# Shaping a minibinder for the KH-like domain of Der

The target is the KH-like domain of the GTPase Der from Bordetella pertussis. Its site spans a helix and neighbouring strands, mixing nonpolar patches with many positive charges.

Target sequence: AKLSTPRLTRELQAAVEQQPPPRKGIFRPKMRYAHQGGQNPPLIVIHGNALDAVPDSYRRYLETRFRNAFDLAGTPLRIEFKSSR

Starting 94-residue minibinder: MSEADAKYYINRAKEAFPEFDSETEVKVDEKYGLRVFILFLEKGDLKAEIHLVENLINIDLEDSIEFVEAEEGELEENAEKFLETFNRMVEAYQ

A model of the two together, with the target as the first chain:
């Protein structure tokens, strides 16, 4: 698997710009960058703040974006969030 | 990115923006084998958090996030783009 951090981050930013993650109360999820965290199946790790607040629907939106951008149709794809405080 | 490259970018930023107070941090994520160099820049109410990781320079300034691809072997070009991007972000904020 050769999903580079700049390419993943570029797609992440495009996804967020098209449809920002919804707020939850006073918390606004912030997605800084993405990198690959594993292979077979691909694992994309997204770093940022307040990512606990990201709903499953937004996670699925990101999965669709990444799957399309990196030609992963029919491949199990996992997204994990890593929040800094 | 290598520690040497990260230090180069950090030093370039300190030289270009001496009005900002600076601090640095290194985080290692053993789970993913990831080393992240973080530069914190602060001037009054303006706060930036710059993450140097793999081939990426991520710039988080207040409510704005931008990045520069840090292509291997293009150290000076990467730095120039990074500094130009940060300056533009700062100017847009004030």
């Amino acid at each position: 698997a050769k999903l580079s951090t700049p390419r993943l981050t570029r797609e992440l930013q495009a996804a967020v710009e098209q449809q920002p993650p919804p707020r939850k109360g006073i918390f606004r999820p912030k997605m800084r960058y993405a990198h690959q965290g594993g292979q077979n199946p691909p694992l994309i790790v997204i770093h940022g703040n307040a990512l606990d607040a990201v709903p499953d629907s937004y996670r699925r939106y990101l999965e669709t974006r990444f799957r399309n951008a990196f030609d992963l149709a029919g491949t199990p794809l996992r997204i994990e969030f890593k929040s800094s405080r | 990115m290598s520690e040497a490259d990260a230090k180069y970018y950090i030093n370039r930023a300190k030289e270009a923006f001496p009005e900002f107070d600076s601090e640095t941090e290194v985080k290692v994520d053993e789970k993913y084998g990831l080393r992240v160099f973080i530069l914190f820049l602060e001037k009054g109410d303006l706060k930036a958090e710059i993450h140097l990781v793999e081939n990426l320079i991520n710039i988080d300034l207040e409510d704005s996030i931008e990045f520069v691809e840090a292509e291997e072997g293009e150290l000076e070009e990467n730095a120039e783009k990074f500094l130009e991007t940060f300056n533009r972000m700062v100017e847009a904020y004030q």

All structures and outcomes here come from computed models, not measurements. Each candidate adds swaps to the running best, initially the starting design, and they carry forward only where stated.

## V53F+F67T+E69T

Problem: Binder Val53 touches target Tyr33, Phe67 covers target Thr9, Arg10 and Gln13, and Glu69 meets target Pro6 and Arg10. Does V53F+F67T+E69T weaken or strengthen the predicted association?

Solution: It weakens it. Binder Phe53 adds contact with target Thr5, and Thr67 hydrogen-bonds to target Gln13. Target Arg10, however, loses its aromatic cover and salt bridge, which may outweigh those gains.

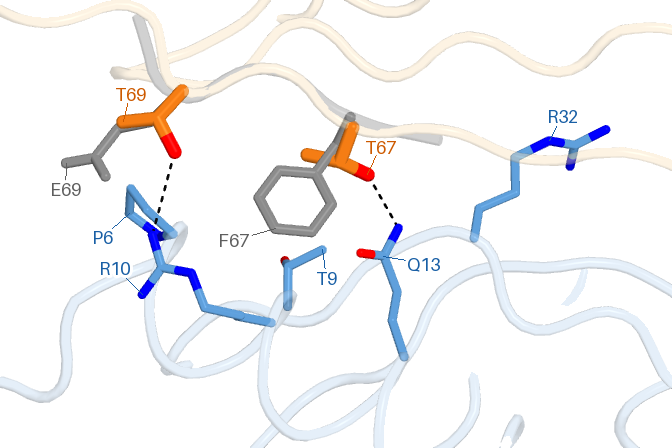
F67T+E69T near target Pro6, Thr9, Arg10 and Gln13, with old side chains gray, new ones orange and target residues blue. Throughout, dashed lines are the polar contacts of just the one model drawn; the discussion ignores those that don't recur across predictions.

## N55G+N58A+N78D

Problem: Binder Asn55 touches target Pro6, Asn58 meets target Tyr33 and hydrogen-bonds to the target's Arg32 backbone, and Asn78 has no steady contact. Does N55G+N58A+N78D push predicted affinity up or down?

Solution: Sharply down. Binder Gly55 and Ala58 only graze the target, and the backbone bond disappears. Glycine may loosen its loop, though the swaps' effects cannot be separated.

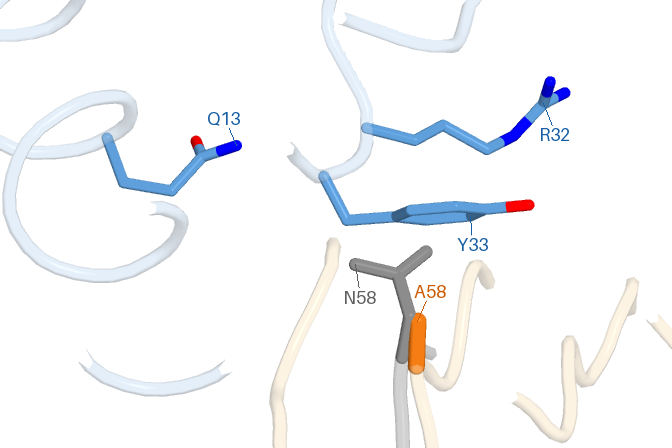
N58A near target Gln13, Arg32 and Tyr33.

## Y32R+E69I

Problem: Binder loop residue Tyr32 lies against target His35, Gly37, Leu43 and Val45 and hydrogen-bonds to target Glu80. Binder Glu69 pairs with target Arg10. What does Y32R+E69I do to modelled binding?

Solution: It greatly impairs it. Binder Arg32 pairs with target Glu80 but covers less of the patch and approaches the like charge of target Lys82. Binder Ile69 forfeits the salt bridge. Either swap could contribute.

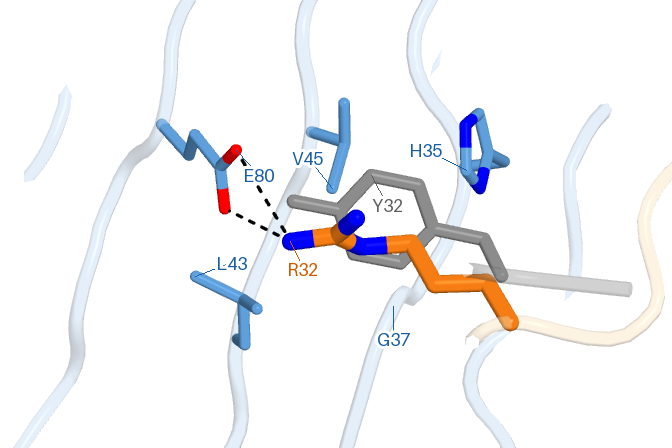
Y32R near target His35, Gly37, Leu43, Val45 and Glu80.

## Y32F+L56R

Problem: Binder Tyr32 hydrogen-bonds to target Glu80, while Leu56 nestles among target Thr5, Pro6, Thr9 and Tyr33. Is Y32F+L56R predicted to hurt the interaction?

Solution: Yes, severely, and the binder cannot be placed reliably. Plausible causes are the missing hydroxyl and a long, charged side chain in leucine's uncharged niche.

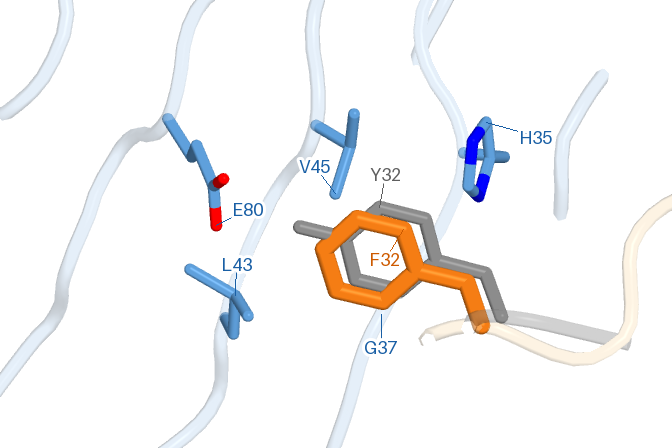
Y32F near target His35, Leu43, Val45 and Glu80.

## E54N+N55Q

Problem: Binder Glu54 touches and hydrogen-bonds to target Thr5, and Asn55 rests on target Pro6. A quick check on E54N+N55Q: gain, loss or wash?

Solution: A predicted gain, and both swaps join the running best. The new residues make the same contacts as the old, so contacts do not explain the improvement.

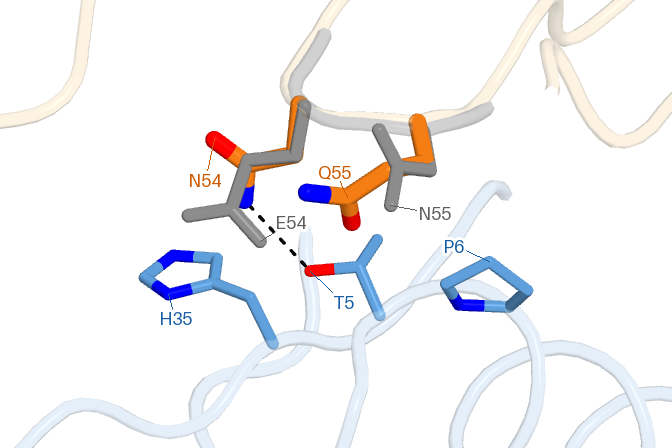
E54N+N55Q near target Thr5, Pro6 and His35.

## E49R+L56F

Problem: Binder Glu49 forms a salt bridge with target Arg32, and Leu56 sits between the target's helix and its Tyr33. Is E49R+L56F favourable for predicted binding?

Solution: No, it is strongly unfavourable, and no dependable arrangement emerges. Arginine may repel target Arg32, and phenylalanine may overfill the leucine's space.

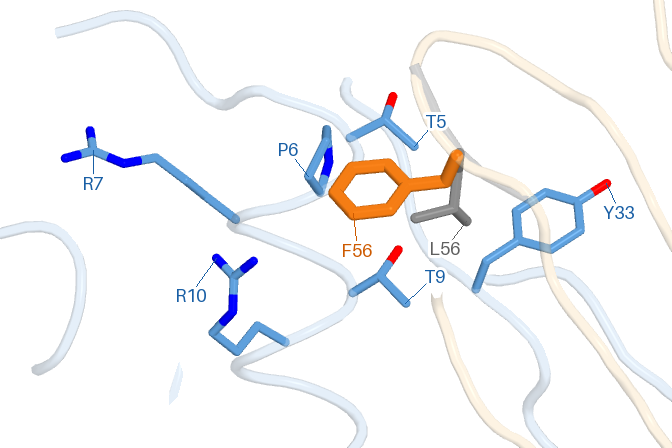
L56F, overlaid on the earlier design's pose, near target Thr5, Pro6, Thr9 and Tyr33.

## F40Y+L56F

Problem: Binder Phe40 has no steady target contact, whereas Leu56 touches target Thr5, Pro6, Thr9 and Tyr33. Does F40Y+L56F weaken or strengthen the modelled association?

Solution: It weakens it greatly, again leaving the binder's placement uncertain. L56F is shared with the previous candidate, making its rigid ring the likelier cause.

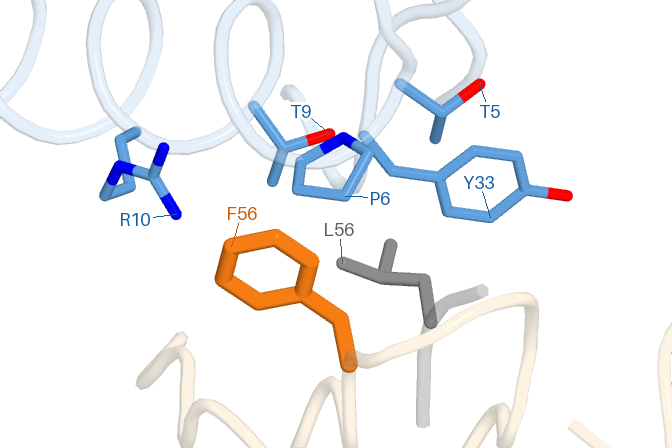
L56F near target Thr5, Pro6, Thr9 and Tyr33.

## E49D+D60Y

Problem: Binder Glu49 pairs with target Arg32, and Asp60 with target Lys30 and Arg32. Does E49D+D60Y move computed affinity up or down?

Solution: Far down. Binder Asp49 keeps its salt bridge and adds a backbone hydrogen bond, but Tyr60 merely leans on target Arg32. Binder Glu62 also loses its backbone bond to target Lys30. Removing the acid beside these positive residues probably does the damage.

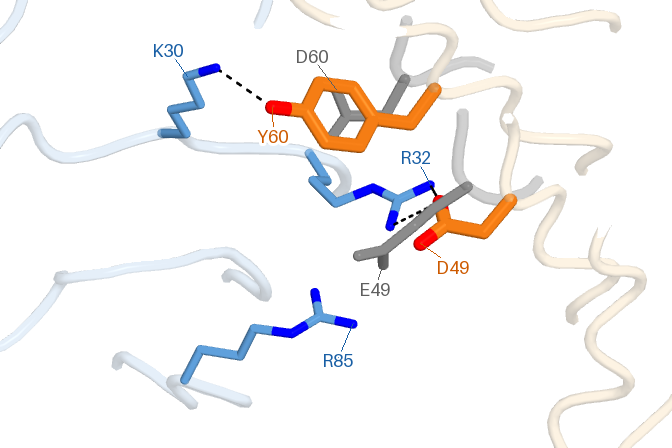
E49D+D60Y near target Lys30, Arg32 and Arg85.

## V36T+N58Y

Problem: Binder Val36 grazes target Tyr33, and Asn58 hydrogen-bonds to the target's Arg32 backbone. What does V36T+N58Y do to binding?

Solution: It leaves predicted binding about unchanged. Binder Tyr58 still touches target Arg32 and Tyr33 and hydrogen-bonds to the arginine. Binder Asp63 gains a salt bridge to target Lys30 while binder Asp60 loses packing, so the changes may cancel.

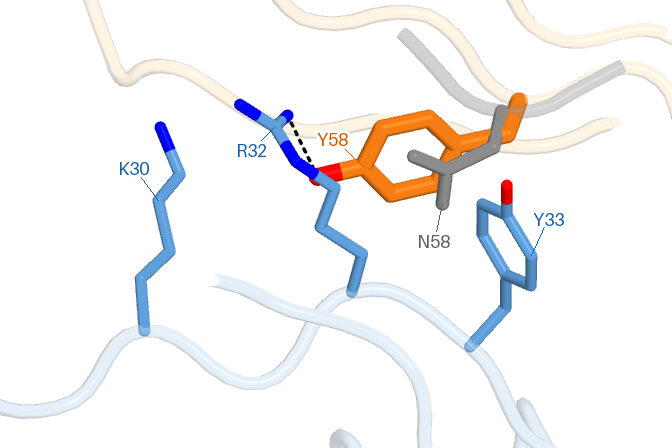
N58Y near target Lys30, Arg32 and Tyr33.

## F40R+L56A

Problem: Binder Phe40 lacks a steady partner, while Leu56 spans target Thr5, Pro6, Thr9 and Tyr33. Is F40R+L56A expected to hurt the interaction?

Solution: Yes, it likely hurts. Binder Arg40 finds no partner either, and Ala56 only brushes target Thr5 and Pro6. Alanine seems too small to fill the niche.

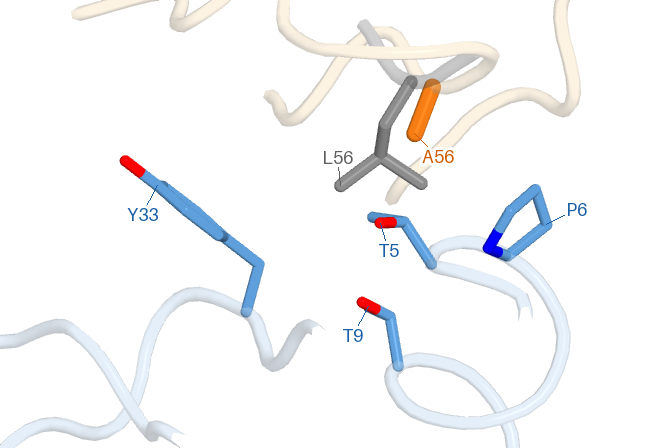
L56A near target Thr5, Pro6, Thr9 and Tyr33.

## E25R+N54F

Problem: Binder Glu25 makes no lasting contact, and Asn54 hydrogen-bonds to target Thr5. Is E25R+N54F a gain, a loss or a wash?

Solution: A predicted wash. Binder Phe54 lies against target Thr5 and His35, perhaps making up for the lost hydrogen bond, while binder Arg25 remains unengaged.

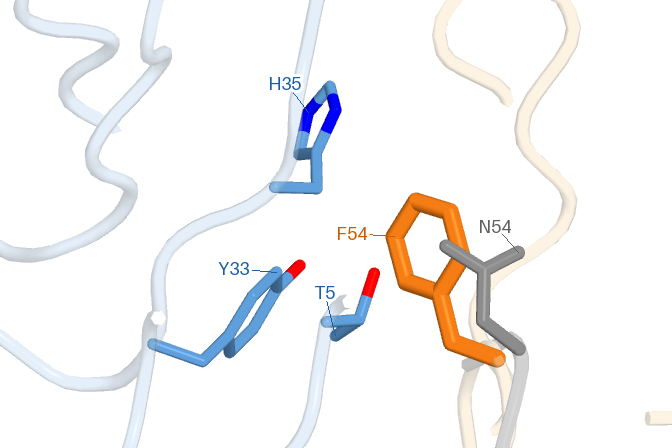
N54F near target Thr5, Tyr33 and His35.

## N54K+F67Y

Problem: Binder Asn54 hydrogen-bonds to target Thr5, and Phe67 covers target Thr9, Arg10 and Gln13. Is N54K+F67Y a favourable change?

Solution: No, it is predicted to be highly unfavourable. Binder Tyr67 preserves the ring's contacts, but Lys54 loses the hydrogen bond. Lysine, which also brings positive charge toward a basic target, is the stronger suspect.

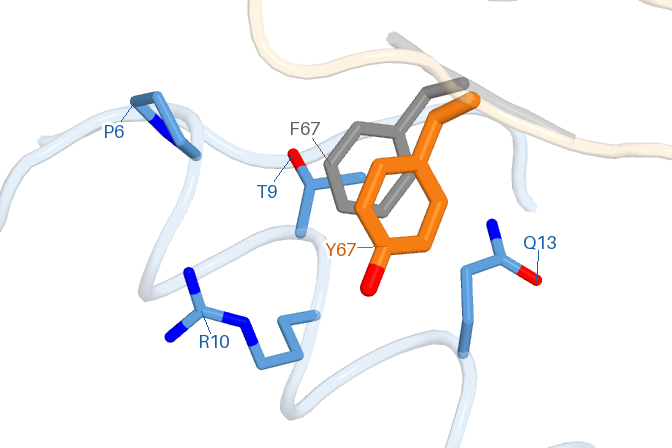
F67Y near target Pro6, Thr9, Arg10 and Gln13.

## L34V+E49Q+F67Y

Problem: Binder Leu34 touches target His35, Glu49 pairs with target Arg32, and Phe67 lies along the target helix. Does L34V+E49Q+F67Y weaken or strengthen the predicted association?

Solution: It strengthens it, and all three swaps enter the running best. Binder Val34 and Tyr67 keep the earlier contacts, while Gln49 trades the salt bridge for a hydrogen bond to the target's Arg85 backbone. Binder His51 gains a hydrogen bond to target Tyr33. These bonds may help, but no single swap can be credited.

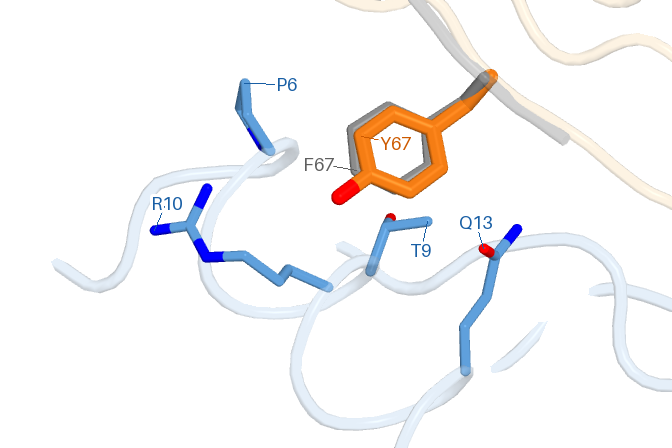
F67Y beside target Pro6, Thr9, Arg10 and Gln13.

## Y32I+H51Y

Problem: Binder Tyr32 contacts target His35, Gly37, Leu43, Val45 and Glu80. Binder His51 touches target Arg32 and hydrogen-bonds to target Tyr33. Does Y32I+H51Y push predicted affinity up or down?

Solution: Steeply down. Binder Ile32 reaches only target Gly37, and Tyr51 hydrogen-bonds to target Arg32 instead. Uncovering the patch beneath the tyrosine is a likely cost, though both swaps may matter.

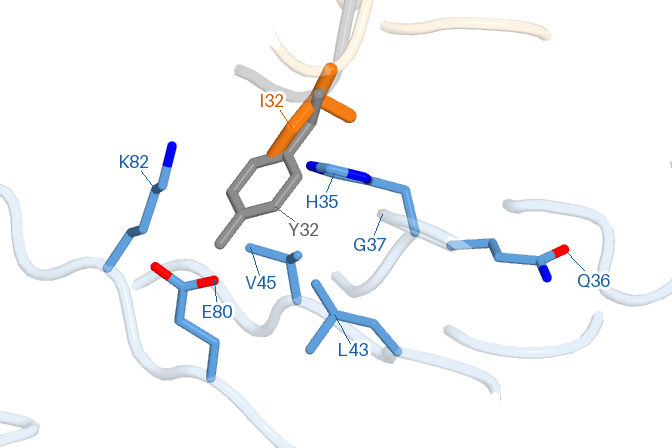
Y32I near target His35, Gly37, Leu43, Val45 and Glu80.

## Q49E+H51W+Q55F

Problem: Binder Gln49 hydrogen-bonds to the target's Arg85 backbone and His51 to target Tyr33, while binder Gln55 touches target Pro6. What does Q49E+H51W+Q55F do to modelled binding?

Solution: It impairs it badly, although binder Glu49 pairs with target Arg85 and both new rings make contact. Binder Trp51 lacks histidine's hydrogen bond, and its bulk may explain the packing lost nearby.

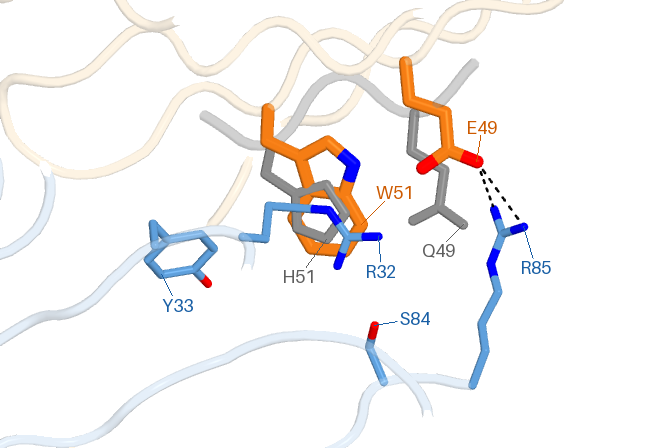
Q49E+H51W near target Arg32, Tyr33, Ser84 and Arg85.

## D29L+N58A

Problem: Binder Asp29 forms a salt bridge with target Lys82. Binder Asn58 touches target Arg32 and Tyr33, hydrogen-bonding to the arginine's backbone. Is D29L+N58A predicted to hurt the interaction?

Solution: No, it is predicted to help, and both swaps join the running best. Binder Leu29 only skims target His47 and Lys82, as Ala58 does target Tyr33. The benefit may be indirect: binder Glu23 now pairs with target Arg85, Leu56 regains target Pro6, and Tyr67 hydrogen-bonds to target Gln13. The earlier setback involving N58A may therefore reflect its companion swaps or the different background.

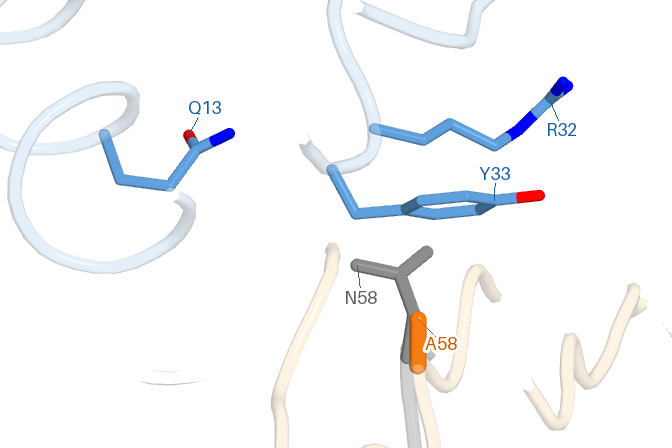
N58A beside target Gln13, Arg32 and Tyr33.

## H51Y+Q55Y

Problem: Binder His51 lies against target Arg32 and Tyr33, hydrogen-bonding to the latter, and binder Gln55 touches target Pro6. Is H51Y+Q55Y a gain, a loss or a wash?

Solution: A large predicted loss. Binder Tyr51 shifts its hydrogen bond to target Arg32, and Tyr55 hardly reaches target Pro6. Binder Glu23 and Phe40 both lose contact with target Arg85, suggesting that the larger rings disturb the surrounding fit.

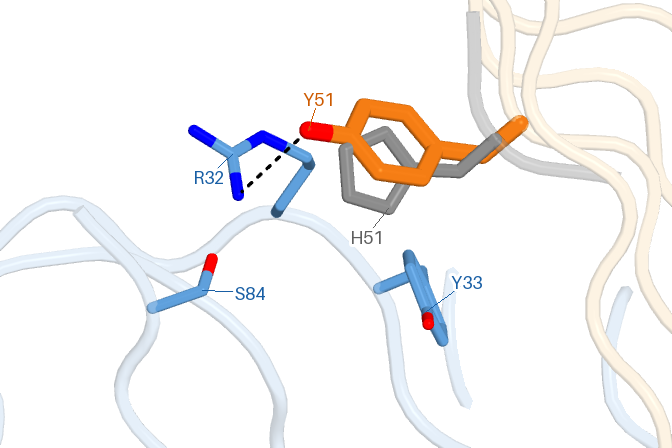
H51Y near target Arg32, Tyr33 and Ser84.

## The final design and what the target wants

The overall best carries D29L+L34V+E49Q+E54N+N55Q+N58A+F67Y. It is predicted to bind far better than the start, with a confidently modelled interface.

Final sequence: MSEADAKYYINRAKEAFPEFDSETEVKVLEKYGVRVFILFLEKGDLKAQIHLVNQLIAIDLEDSIEYVEAEEGELEENAEKFLETFNRMVEAYQ

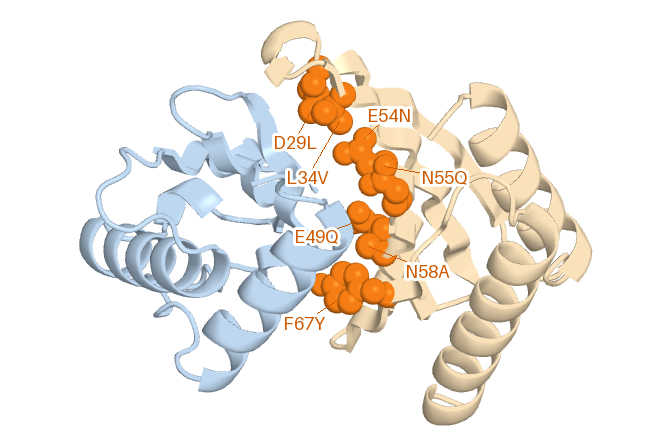
The final complex, with the target pale blue, the binder pale orange and side chains that differ from the start as orange spheres.

Because the swaps come in groups, lessons about single positions are inferences. The predictions favour three binder anchors. Tyr32 supplies a ring for the patch around target Leu43 and Val45, plus a hydrogen bond to target Glu80. Leu56 fits a medium-sized aliphatic side chain between the target's helix and its Tyr33. His51 offers a compact ring that hydrogen-bonds to that same tyrosine.

Around these, the predictions favour binder acids at 60, facing target Lys30 and Arg32, and at 69, facing target Arg10, with an aromatic residue at binder position 67 along the helix. Not every salt bridge is needed, since the best design has neutral residues at binder positions 29 and 49. Binder positions 54 and 58 appear to accept varied sizes, and glutamine serves well at 55.

The predictions argue against replacing the anchors, removing the acid at binder position 60, placing positive charge at 49 or 54, or putting glycine or an aromatic ring at 55.